Substitutions in an antibody Fv against an ArsR family regulator

The target is an ArsR family transcriptional regulator from Opitutaceae.

Target sequence: MSPAVLRTTILAELAGAPHGTLTQEGLLTCVCQRLPGTTLADLRQELSWLRDRRLADYVPAPLDDDARTWTITTTGRAALKQ

Starting Fv, numbered sequentially along each chain: VH: EVQLVQSGAEVKKPGASVKVSCKASGYTISEYGIYWVRQAPGQGLEWIGEIQLFIDIINFNEKFKSRATLTVDTSTSTAYLELSSLRSEDTAVYYCAREGSDSYWGQGTLVTVSS VL: DIQMTQSPSSLSASVGDRVTITCKASQNVNQQLAWFQQKPGKAPKGLIRSASSLESGVPSRFSGSGSGTDFTLTISSLQPEDFATYYCQQLYDPPLTFGQGTKVEIK

A model of the two together, with the target as the first chain:
């Protein structure tokens, strides 16, 4: 599975969610339904890639990084249209 | 180490154009967006626009849209801002910047527009 | 365009003081807010991204908080090297506008 396919799937799942937002656990669940075999490590790597480029962002969870809530950005929505 | 190194200071007359370069090293320039900011003497920071090759997006502050051009030459790892129809109000230090978990800024390029 | 308003425009403080700078957005920007430090004659330096995430190498005395429209940068114990102008920037919707700046002077 290519990183580009995972990135697109992440953005699509966020864009379809209420307020463009999912918990990291909820996002993994949704992504795994579309891309079976996706690991948490794969998800973390591609979320980091997306955040570095302002396509997605998160609310920090000070005691547990896996409790983060992820939100698609305006730029992330624009990237899906390309 | 990520670095952005800009071209040297320029002096221009009103009506001319200027092209400021921003050479990136320590990463692949096409993988991140670059945006441009200017700062007039004694003033704050003003966002000009951005170019994001990896998603084929260019955005401008409307104030500059008719006069500004943003490009990236991947073979030389260099981003460019061209600003045409210069006025004295365009006198400023121009910065390029790359976003990310850490931000990186060029050293700035002074453009002086005077008759 | 989203307008960013900083308070105060300037302040004077002593080494060791707690300094608080606020930034207000004209509309919701979620947590997409960055803080920068700029010293005279130098390029801006990034401090905080996503309202509260410190950039690498930034001293832990810097912290950010807030979401939506109201944001705060705090320096818990001001140091001599913290003399600078501080800017907020919204990263929510282009143009990615900056606040007007807050000048921090050390007594």
């Amino acid at each position: 599975m290519s990183p580009a396919v995972l990135r697109t799937t992440i953005l699509a799942e966020l864009a379809g969610a209420p307020h463009g937002t999912l918990t990291q656990e909820g996002l993994l669940t949704c992504v795994c339904q579309r891309l079976p075999g996706t690991t948490l490590a794969d998800l973390r790597q591609e979320l980091s890639w997306l955040r570095d480029r302002r396509l997605a962002d998160y609310v920090p969870a000070p005691l547990d990084d896996d409790a983060r809530t992820w939100t698609i950005t305006t730029t992330g929505r624009a990237a899906l249209k390309q | 180490e990520v670095q952005l190194v800009q071209s040297g200071a320029e002096v221009k007359k009103p009506g001319a154009s200027v092209k400021v370069s921003c050479k990136a090293s320590g990463y692949t320039i096409s993988e991140y967006g670059i945006y441009w900011v200017r700062q007039a003497p004694g003033q704050g920071l003003e966002w000009i626009g951005e170019i994001q090759l990896f998603i084929d997006i260019i955005n401008f502050n409307e104030k500059f849209k008719s006069r500004a051009t943003l490009t990236v030459d991947t073979s030389t790892s260099t981003a460019y801002l061209e600003l045409s129809s210069l006025r004295s109000e365009d006198t400023a230090v121009y910065y390029c910047a790359r976003e990310g978990s850490d931000s990186y800024w060029g050293q700035g390029t002074l453009v002086t527009v005077s008759s | 365009d989203i307008q960013m308003t900083q308070s105060p425009s300037s302040l004077s403080a002593s080494v060791g003081d707690r300094v608080t700078i606020t930034c207000k957005a004209s509309q919701n920007v979620n947590q997409q807010l960055a803080w920068f430090q700029q010293k005279p004659g130098k390029a801006p330096k990034g401090l905080i991204r996503s309202a509260s995430s410190l950039e690498s190498g930034v001293p832990s005395r810097f912290s950010g908080s807030g979401s939506g429209t109201d944001f705060t940068l705090t320096i818990s114990s001001l140091q001599p090297e913290d003399f600078a102008t501080y800017y907020c920037q919204q990263l929510y919707d282009p143009p990615l506008t900056f606040g007007q700046g807050t000048k921090v002077e050390i007594k």

All structures and effects described here are computed, and none has been measured.

1. The first trial puts asparagine in place of heavy Gln52 and glutamate in place of light Leu96. Both old residues graze target Arg54, and Gln52 also brushes target Thr75. Predicted affinity is lower than for the starting design, which remains the reference. Asn52 only skims Thr75. Glu96 forms a salt bridge with Arg54, but heavy Glu50 loses its own, so the added charge may merely displace an existing partner.

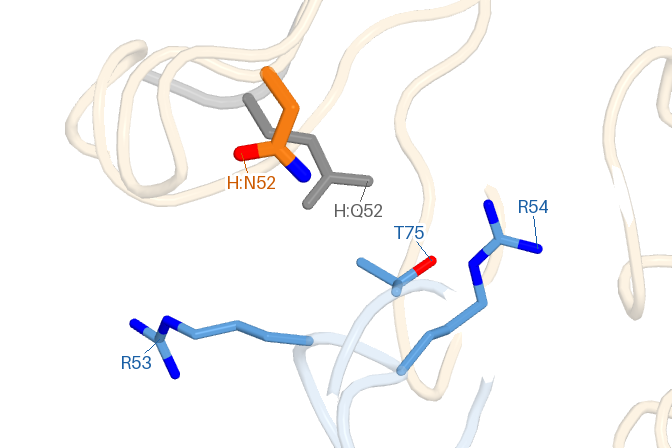
Asparagine in place of heavy Gln52 near target Arg53, Arg54 and Thr75, with the old side chain gray, the new one orange and target residues blue. Each close-up shows one of several predicted models, with close polar atoms joined by dashes; a bond that most other predictions lack is treated as absent in the text.

2. Glutamine goes in place of heavy Glu31, valine in place of heavy Phe54 and alanine in place of light Ser50. Glu31 makes a backbone hydrogen bond with target Arg53, Phe54 packs against that arginine, and Ser50 hydrogen-bonds to target Arg51 and Asp57. The predicted loss is large. No reliable binding arrangement emerges, so the individual effects cannot be separated.

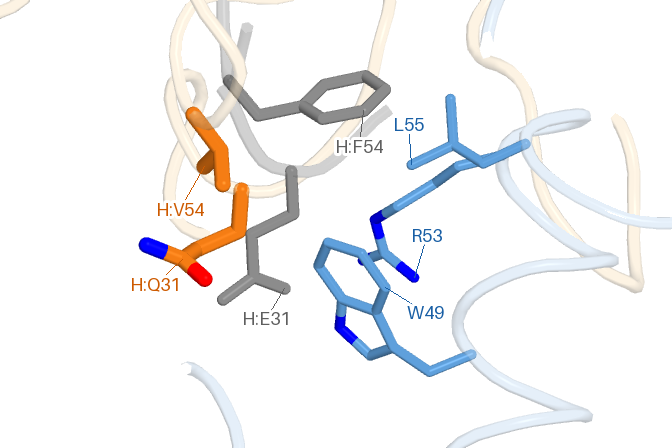
Valine in place of heavy Phe54 and glutamine in place of heavy Glu31, with target Trp49, Arg53 and Leu55.

3. This trial combines isoleucine in place of heavy Phe54, glutamate in place of heavy Gly100 and glycine in place of light Asn30. Phe54 rests on target Arg53, while Gly100 and Asn30 lightly touch target Asp52 and Thr71, respectively. The variant is predicted to bind far more weakly. Its position on the target is uncertain, though losing a ring and placing an acid near Asp52 are both plausible costs.

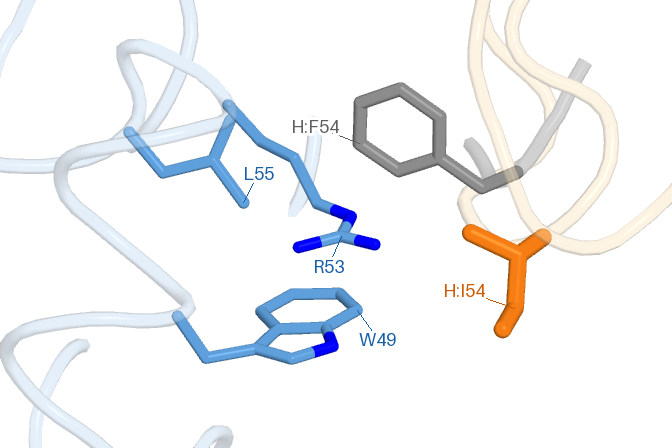
Isoleucine in place of heavy Phe54, with target Trp49, Arg53 and Leu55.

4. Histidine is tried in place of heavy Gly100, which grazes target Asp52, along with threonine in place of light Gln32, which packs against target Thr73. The pair underperforms in silico. His100 packs against Asp52 and hydrogen-bonds to it, while the shorter Thr32 leaves Thr73 and just reaches target Asp57. Crowding at position 100 or the lost packing may outweigh the new bond.

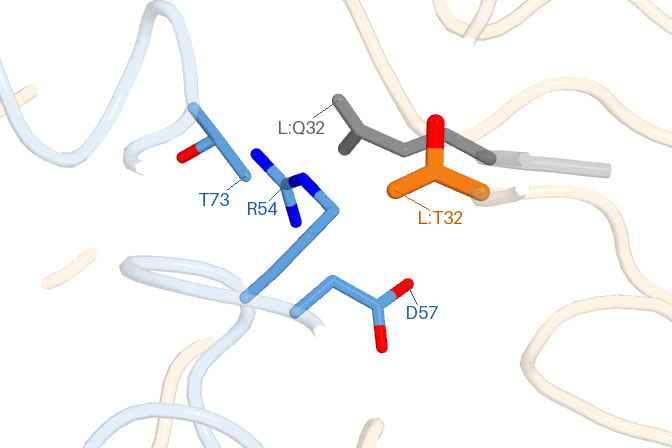
Threonine in place of light Gln32, with target Arg54, Asp57 and Thr73.

5. Proline goes in place of heavy Tyr32, which lies against target Asp52 and Arg53, and threonine in place of light Ser53, which skims target Arg51, Tyr58 and Pro60. The result is a much poorer predicted binder. The complex cannot be modelled with confidence. Proline removes the ring and constrains the backbone of heavy CDR1, making it a likely but unproven cause.

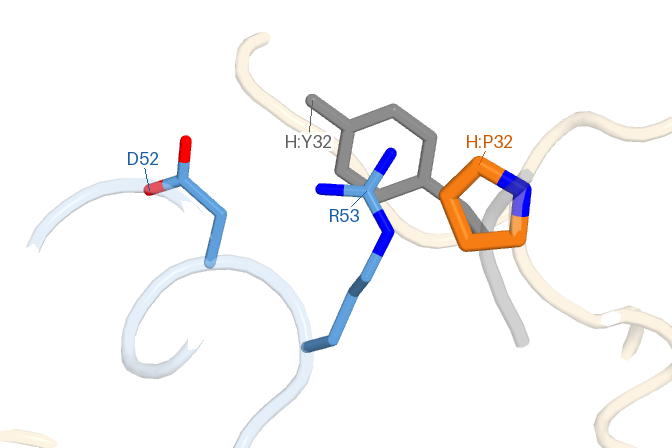
Proline in place of heavy Tyr32, with target Asp52 and Arg53.

6. The substitutions are asparagine in place of heavy Ser101, which hydrogen-bonds to target Asp52, and arginine in place of light Ser50, which hydrogen-bonds to target Arg51 and Asp57. Predicted affinity is about the same, and the reference stands. Asn101 keeps the bonds to Asp52 and adds packing. Arg50 gives up the serine's bonds and lies against the like-charged Arg51, while light Gln32 gains a bond to Asp57. Gains and costs may cancel.

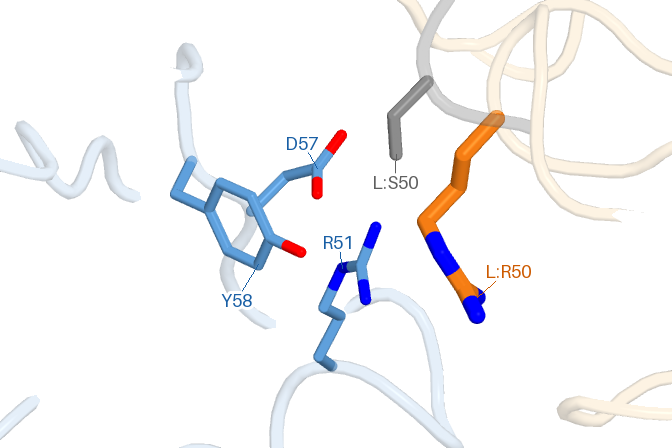
Arginine in place of light Ser50, with target Arg51, Asp57 and Tyr58.

7. Asparagine in place of heavy Ser101, a partner of target Asp52, is now paired with phenylalanine in place of light Gln31, which packs against target Val59. This variant is predicted to bind more tightly and becomes the reference. Asn101 hydrogen-bonds to target Arg51 as well as Asp52, and Phe31 spreads over target Asp57, Tyr58 and Val59. An amide suits the charged helix surface and a broad ring suits the strand, but neither is tested alone.

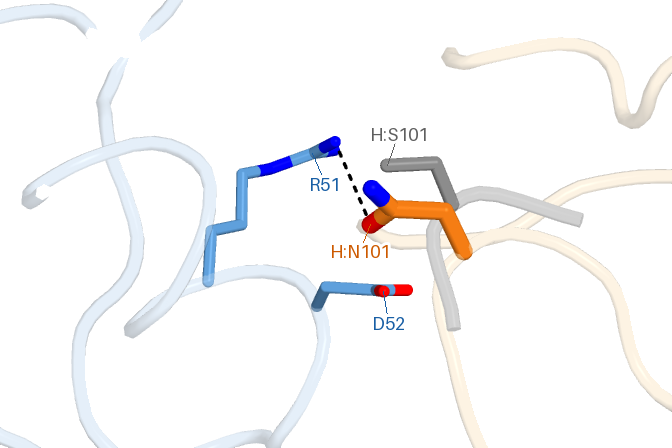
Asparagine in place of heavy Ser101, with target Arg51 and Asp52.

8. The sole substitution is leucine in place of heavy Tyr32, which in the current reference both packs against and hydrogen-bonds to target Asp52 and Arg53. Predicted affinity is much lower. Leucine still contacts both residues but makes no hydrogen bonds to them. This charged patch apparently needs tyrosine's flat ring and polar hydroxyl more than simple hydrophobic bulk.

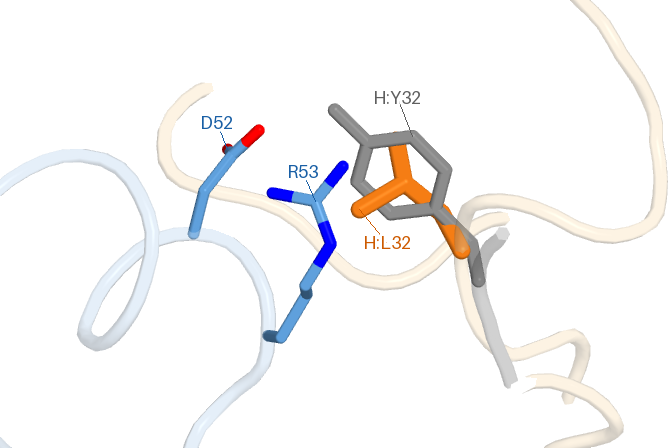
Leucine in place of heavy Tyr32, with target Asp52 and Arg53.

9. Aspartate goes in place of heavy Glu99, a CDR3 residue that packs against target Arg54 and forms a salt bridge with it. There is no clear predicted change, so the reference is kept. The shorter acid retains the bridge without the packing, suggesting that the packing contributes little.

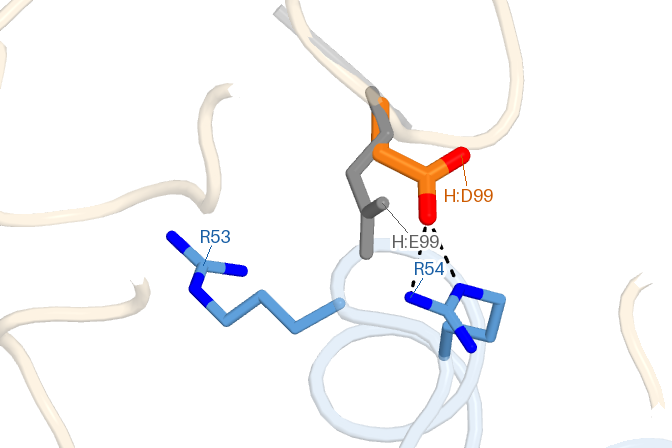
Aspartate in place of heavy Glu99, with target Arg53 and Arg54.

10. Valine in place of heavy Glu99 removes the charge facing target Arg54. The variant performs about as well as the reference in silico and is not adopted. Val99 makes a backbone hydrogen bond with Arg54, and light Arg49 gains a salt bridge with target Asp57. The acid seems dispensable, perhaps because heavy Glu50 already pairs with Arg54.

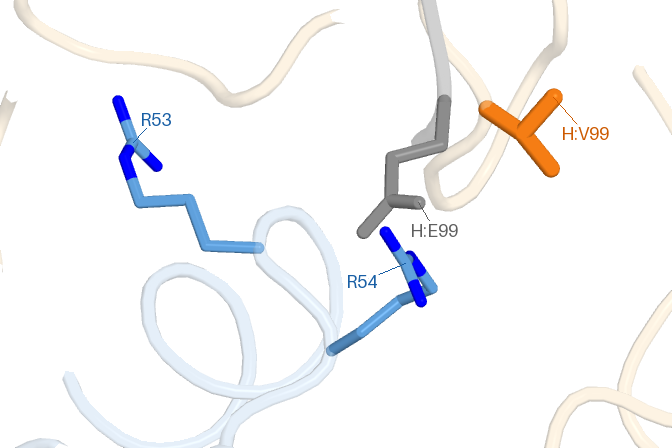
Valine in place of heavy Glu99, with target Arg53 and Arg54.

11. Tryptophan is tried in place of heavy Gly100, which has only glancing contact with target Asp52. A large predicted loss follows, with no dependable model of the complex. Since the glutamate and histidine variants also fared poorly, albeit with other substitutions, this position probably lacks room or needs glycine's backbone freedom.

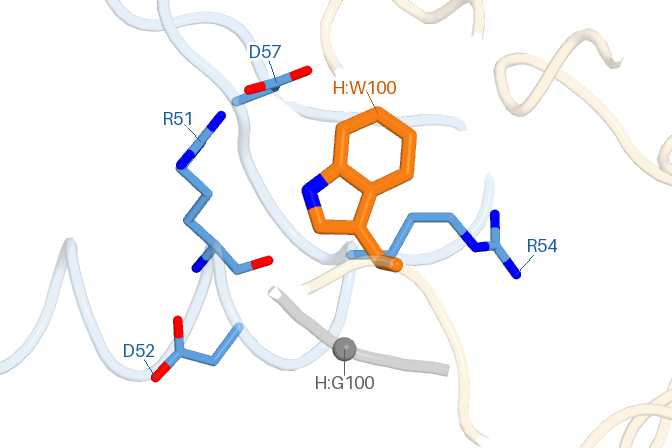
Tryptophan in place of heavy Gly100, with target Arg51, Asp52, Arg54 and Asp57.

12. Phenylalanine goes in place of heavy Gln52, the CDR2 residue that brushes target Arg54 and Thr75. Predicted affinity is higher, and this design becomes the reference. Phe52 packs against both residues, and nearby heavy Phe54 now reaches target Trp49. The ring probably fills space that glutamine, and the shorter asparagine of trial 1, leave open.

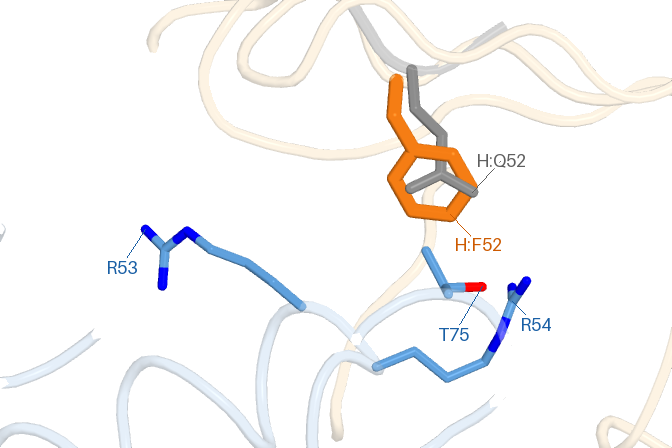
Phenylalanine in place of heavy Gln52, with target Arg53, Arg54 and Thr75.

13. Glycine in place of heavy Phe54 removes the ring lying against target Trp49 and Arg53. The variant is a far poorer predicted binder. Gly54 makes no lasting contact, and heavy Phe52 trades target Thr75 for Arg53. Together with the valine and isoleucine variants, this suggests that the site needs a broad aromatic face.

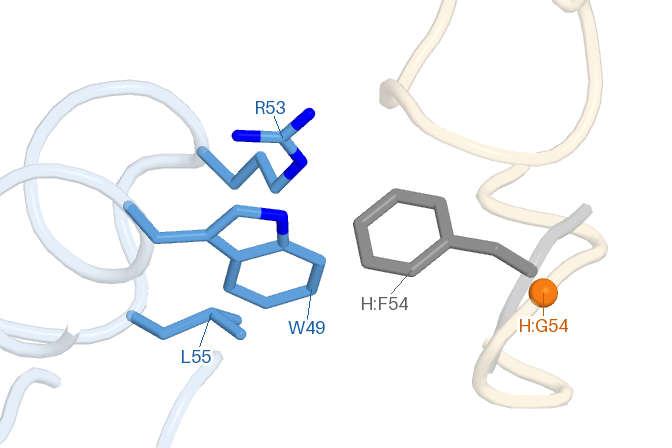
Glycine in place of heavy Phe54, with target Trp49, Arg53 and Leu55.

14. Phenylalanines go in place of heavy Glu50 and heavy Ile55, and tryptophan in place of light Ser50. Glu50 forms a salt bridge with target Arg54, Ile55 packs against target Ala79, and Ser50 hydrogen-bonds to target Arg51 and Asp57. The combination underperforms badly in silico. Phe50 meets target Thr75, Phe55 covers target Trp49, Leu55 and Ala79, and Trp50 lies on Asp57. However, the old polar bonds disappear and heavy Phe54 loses target Trp49 and Arg53. The added rings seem to displace more useful contacts than they create.

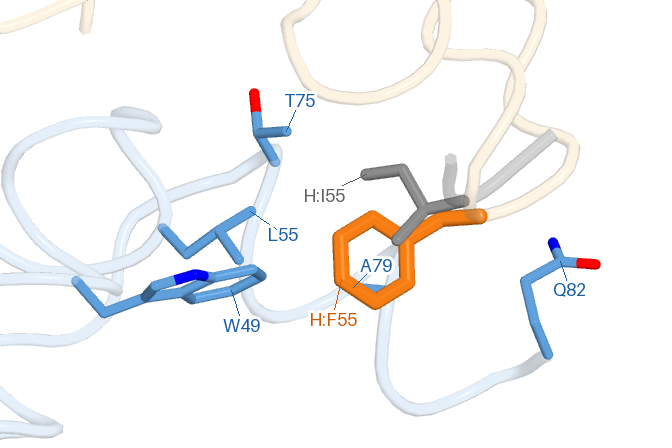
Phenylalanine in place of heavy Ile55, with target Trp49, Leu55, Thr75, Ala79 and Gln82.

15. This trial puts alanine in place of heavy Gly33, isoleucine in place of heavy Glu99 and phenylalanine in place of light Leu91. Gly33 has no stable target contact, Glu99 pairs with target Arg54, and Leu91 now only grazes that arginine. Together they give a predicted gain and a new reference. Ala33 brushes Arg54, Ile99 makes a backbone hydrogen bond with it, and Phe91 packs against it. Closer enclosure of the arginine may explain the gain, although the credit cannot be divided.

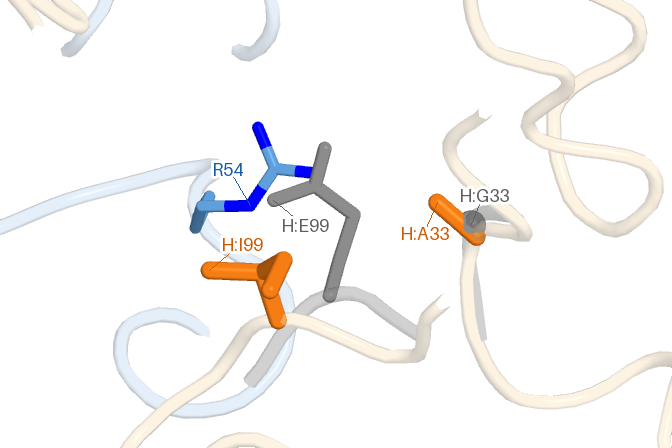
Isoleucine in place of heavy Glu99 and alanine in place of heavy Gly33, with target Arg54.

16. Methionine goes in place of light Ser50, which in this reference hydrogen-bonds to target Asp57. The variant is predicted to bind more weakly and is set aside. Met50 packs against Asp57 and target Tyr58, but the bonds to Asp57 from both Ser50 and light Gln32 are lost. The carboxylate probably needs polar partners, and Gln32 still supplied one in the arginine variant of trial 6.

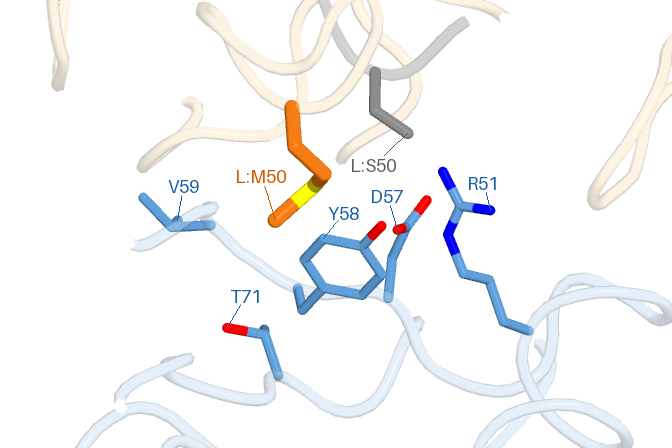
Methionine in place of light Ser50, with target Arg51, Asp57, Tyr58, Val59 and Thr71.

The best design is the reference from trial 15, which is predicted to bind far more tightly than the start and has a confidently modelled interface. It carries Ala33, Phe52, Ile99 and Asn101 in the heavy chain, and Phe31 and Phe91 in the light chain.

Final sequence: VH: EVQLVQSGAEVKKPGASVKVSCKASGYTISEYAIYWVRQAPGQGLEWIGEIFLFIDIINFNEKFKSRATLTVDTSTSTAYLELSSLRSEDTAVYYCARIGNDSYWGQGTLVTVSS VL: DIQMTQSPSSLSASVGDRVTITCKASQNVNFQLAWFQQKPGKAPKGLIRSASSLESGVPSRFSGSGSGTDFTLTISSLQPEDFATYYCQQFYDPPLTFGQGTKVEIK

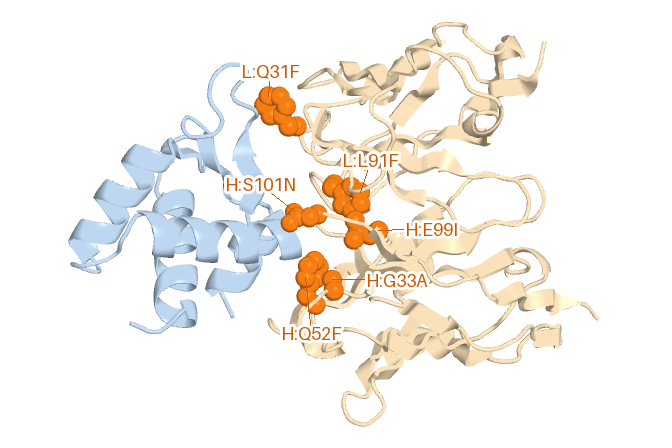
The final complex, with the target pale blue, the binder pale orange and side chains that differ from the start as orange spheres.

The predictions favor a binder centered on target Arg51 through Arg54. The clearest preferences are for heavy-chain aromatics: tyrosine at 32 to pack and hydrogen-bond with target Asp52 and Arg53, phenylalanine at 54 against target Trp49 and Arg53, and phenylalanine at 52 against target Thr75. Target Arg54 appears well served by heavy Glu50 and close nonpolar neighbors such as light Phe91, with no acid required at heavy 99. Target Asp57 favors polar partners such as light Ser50 and Gln32. Heavy Asn101 at target Arg51 and Asp52, and light Phe31 at target Val59, are supported as a pair.

The predictions argue against removing the rings at heavy 32 or 54, enlarging heavy Gly100, or trading the polar contacts of target Asp57 for hydrophobic bulk. Added size seems most useful where it fills a loose contact without displacing its neighbors.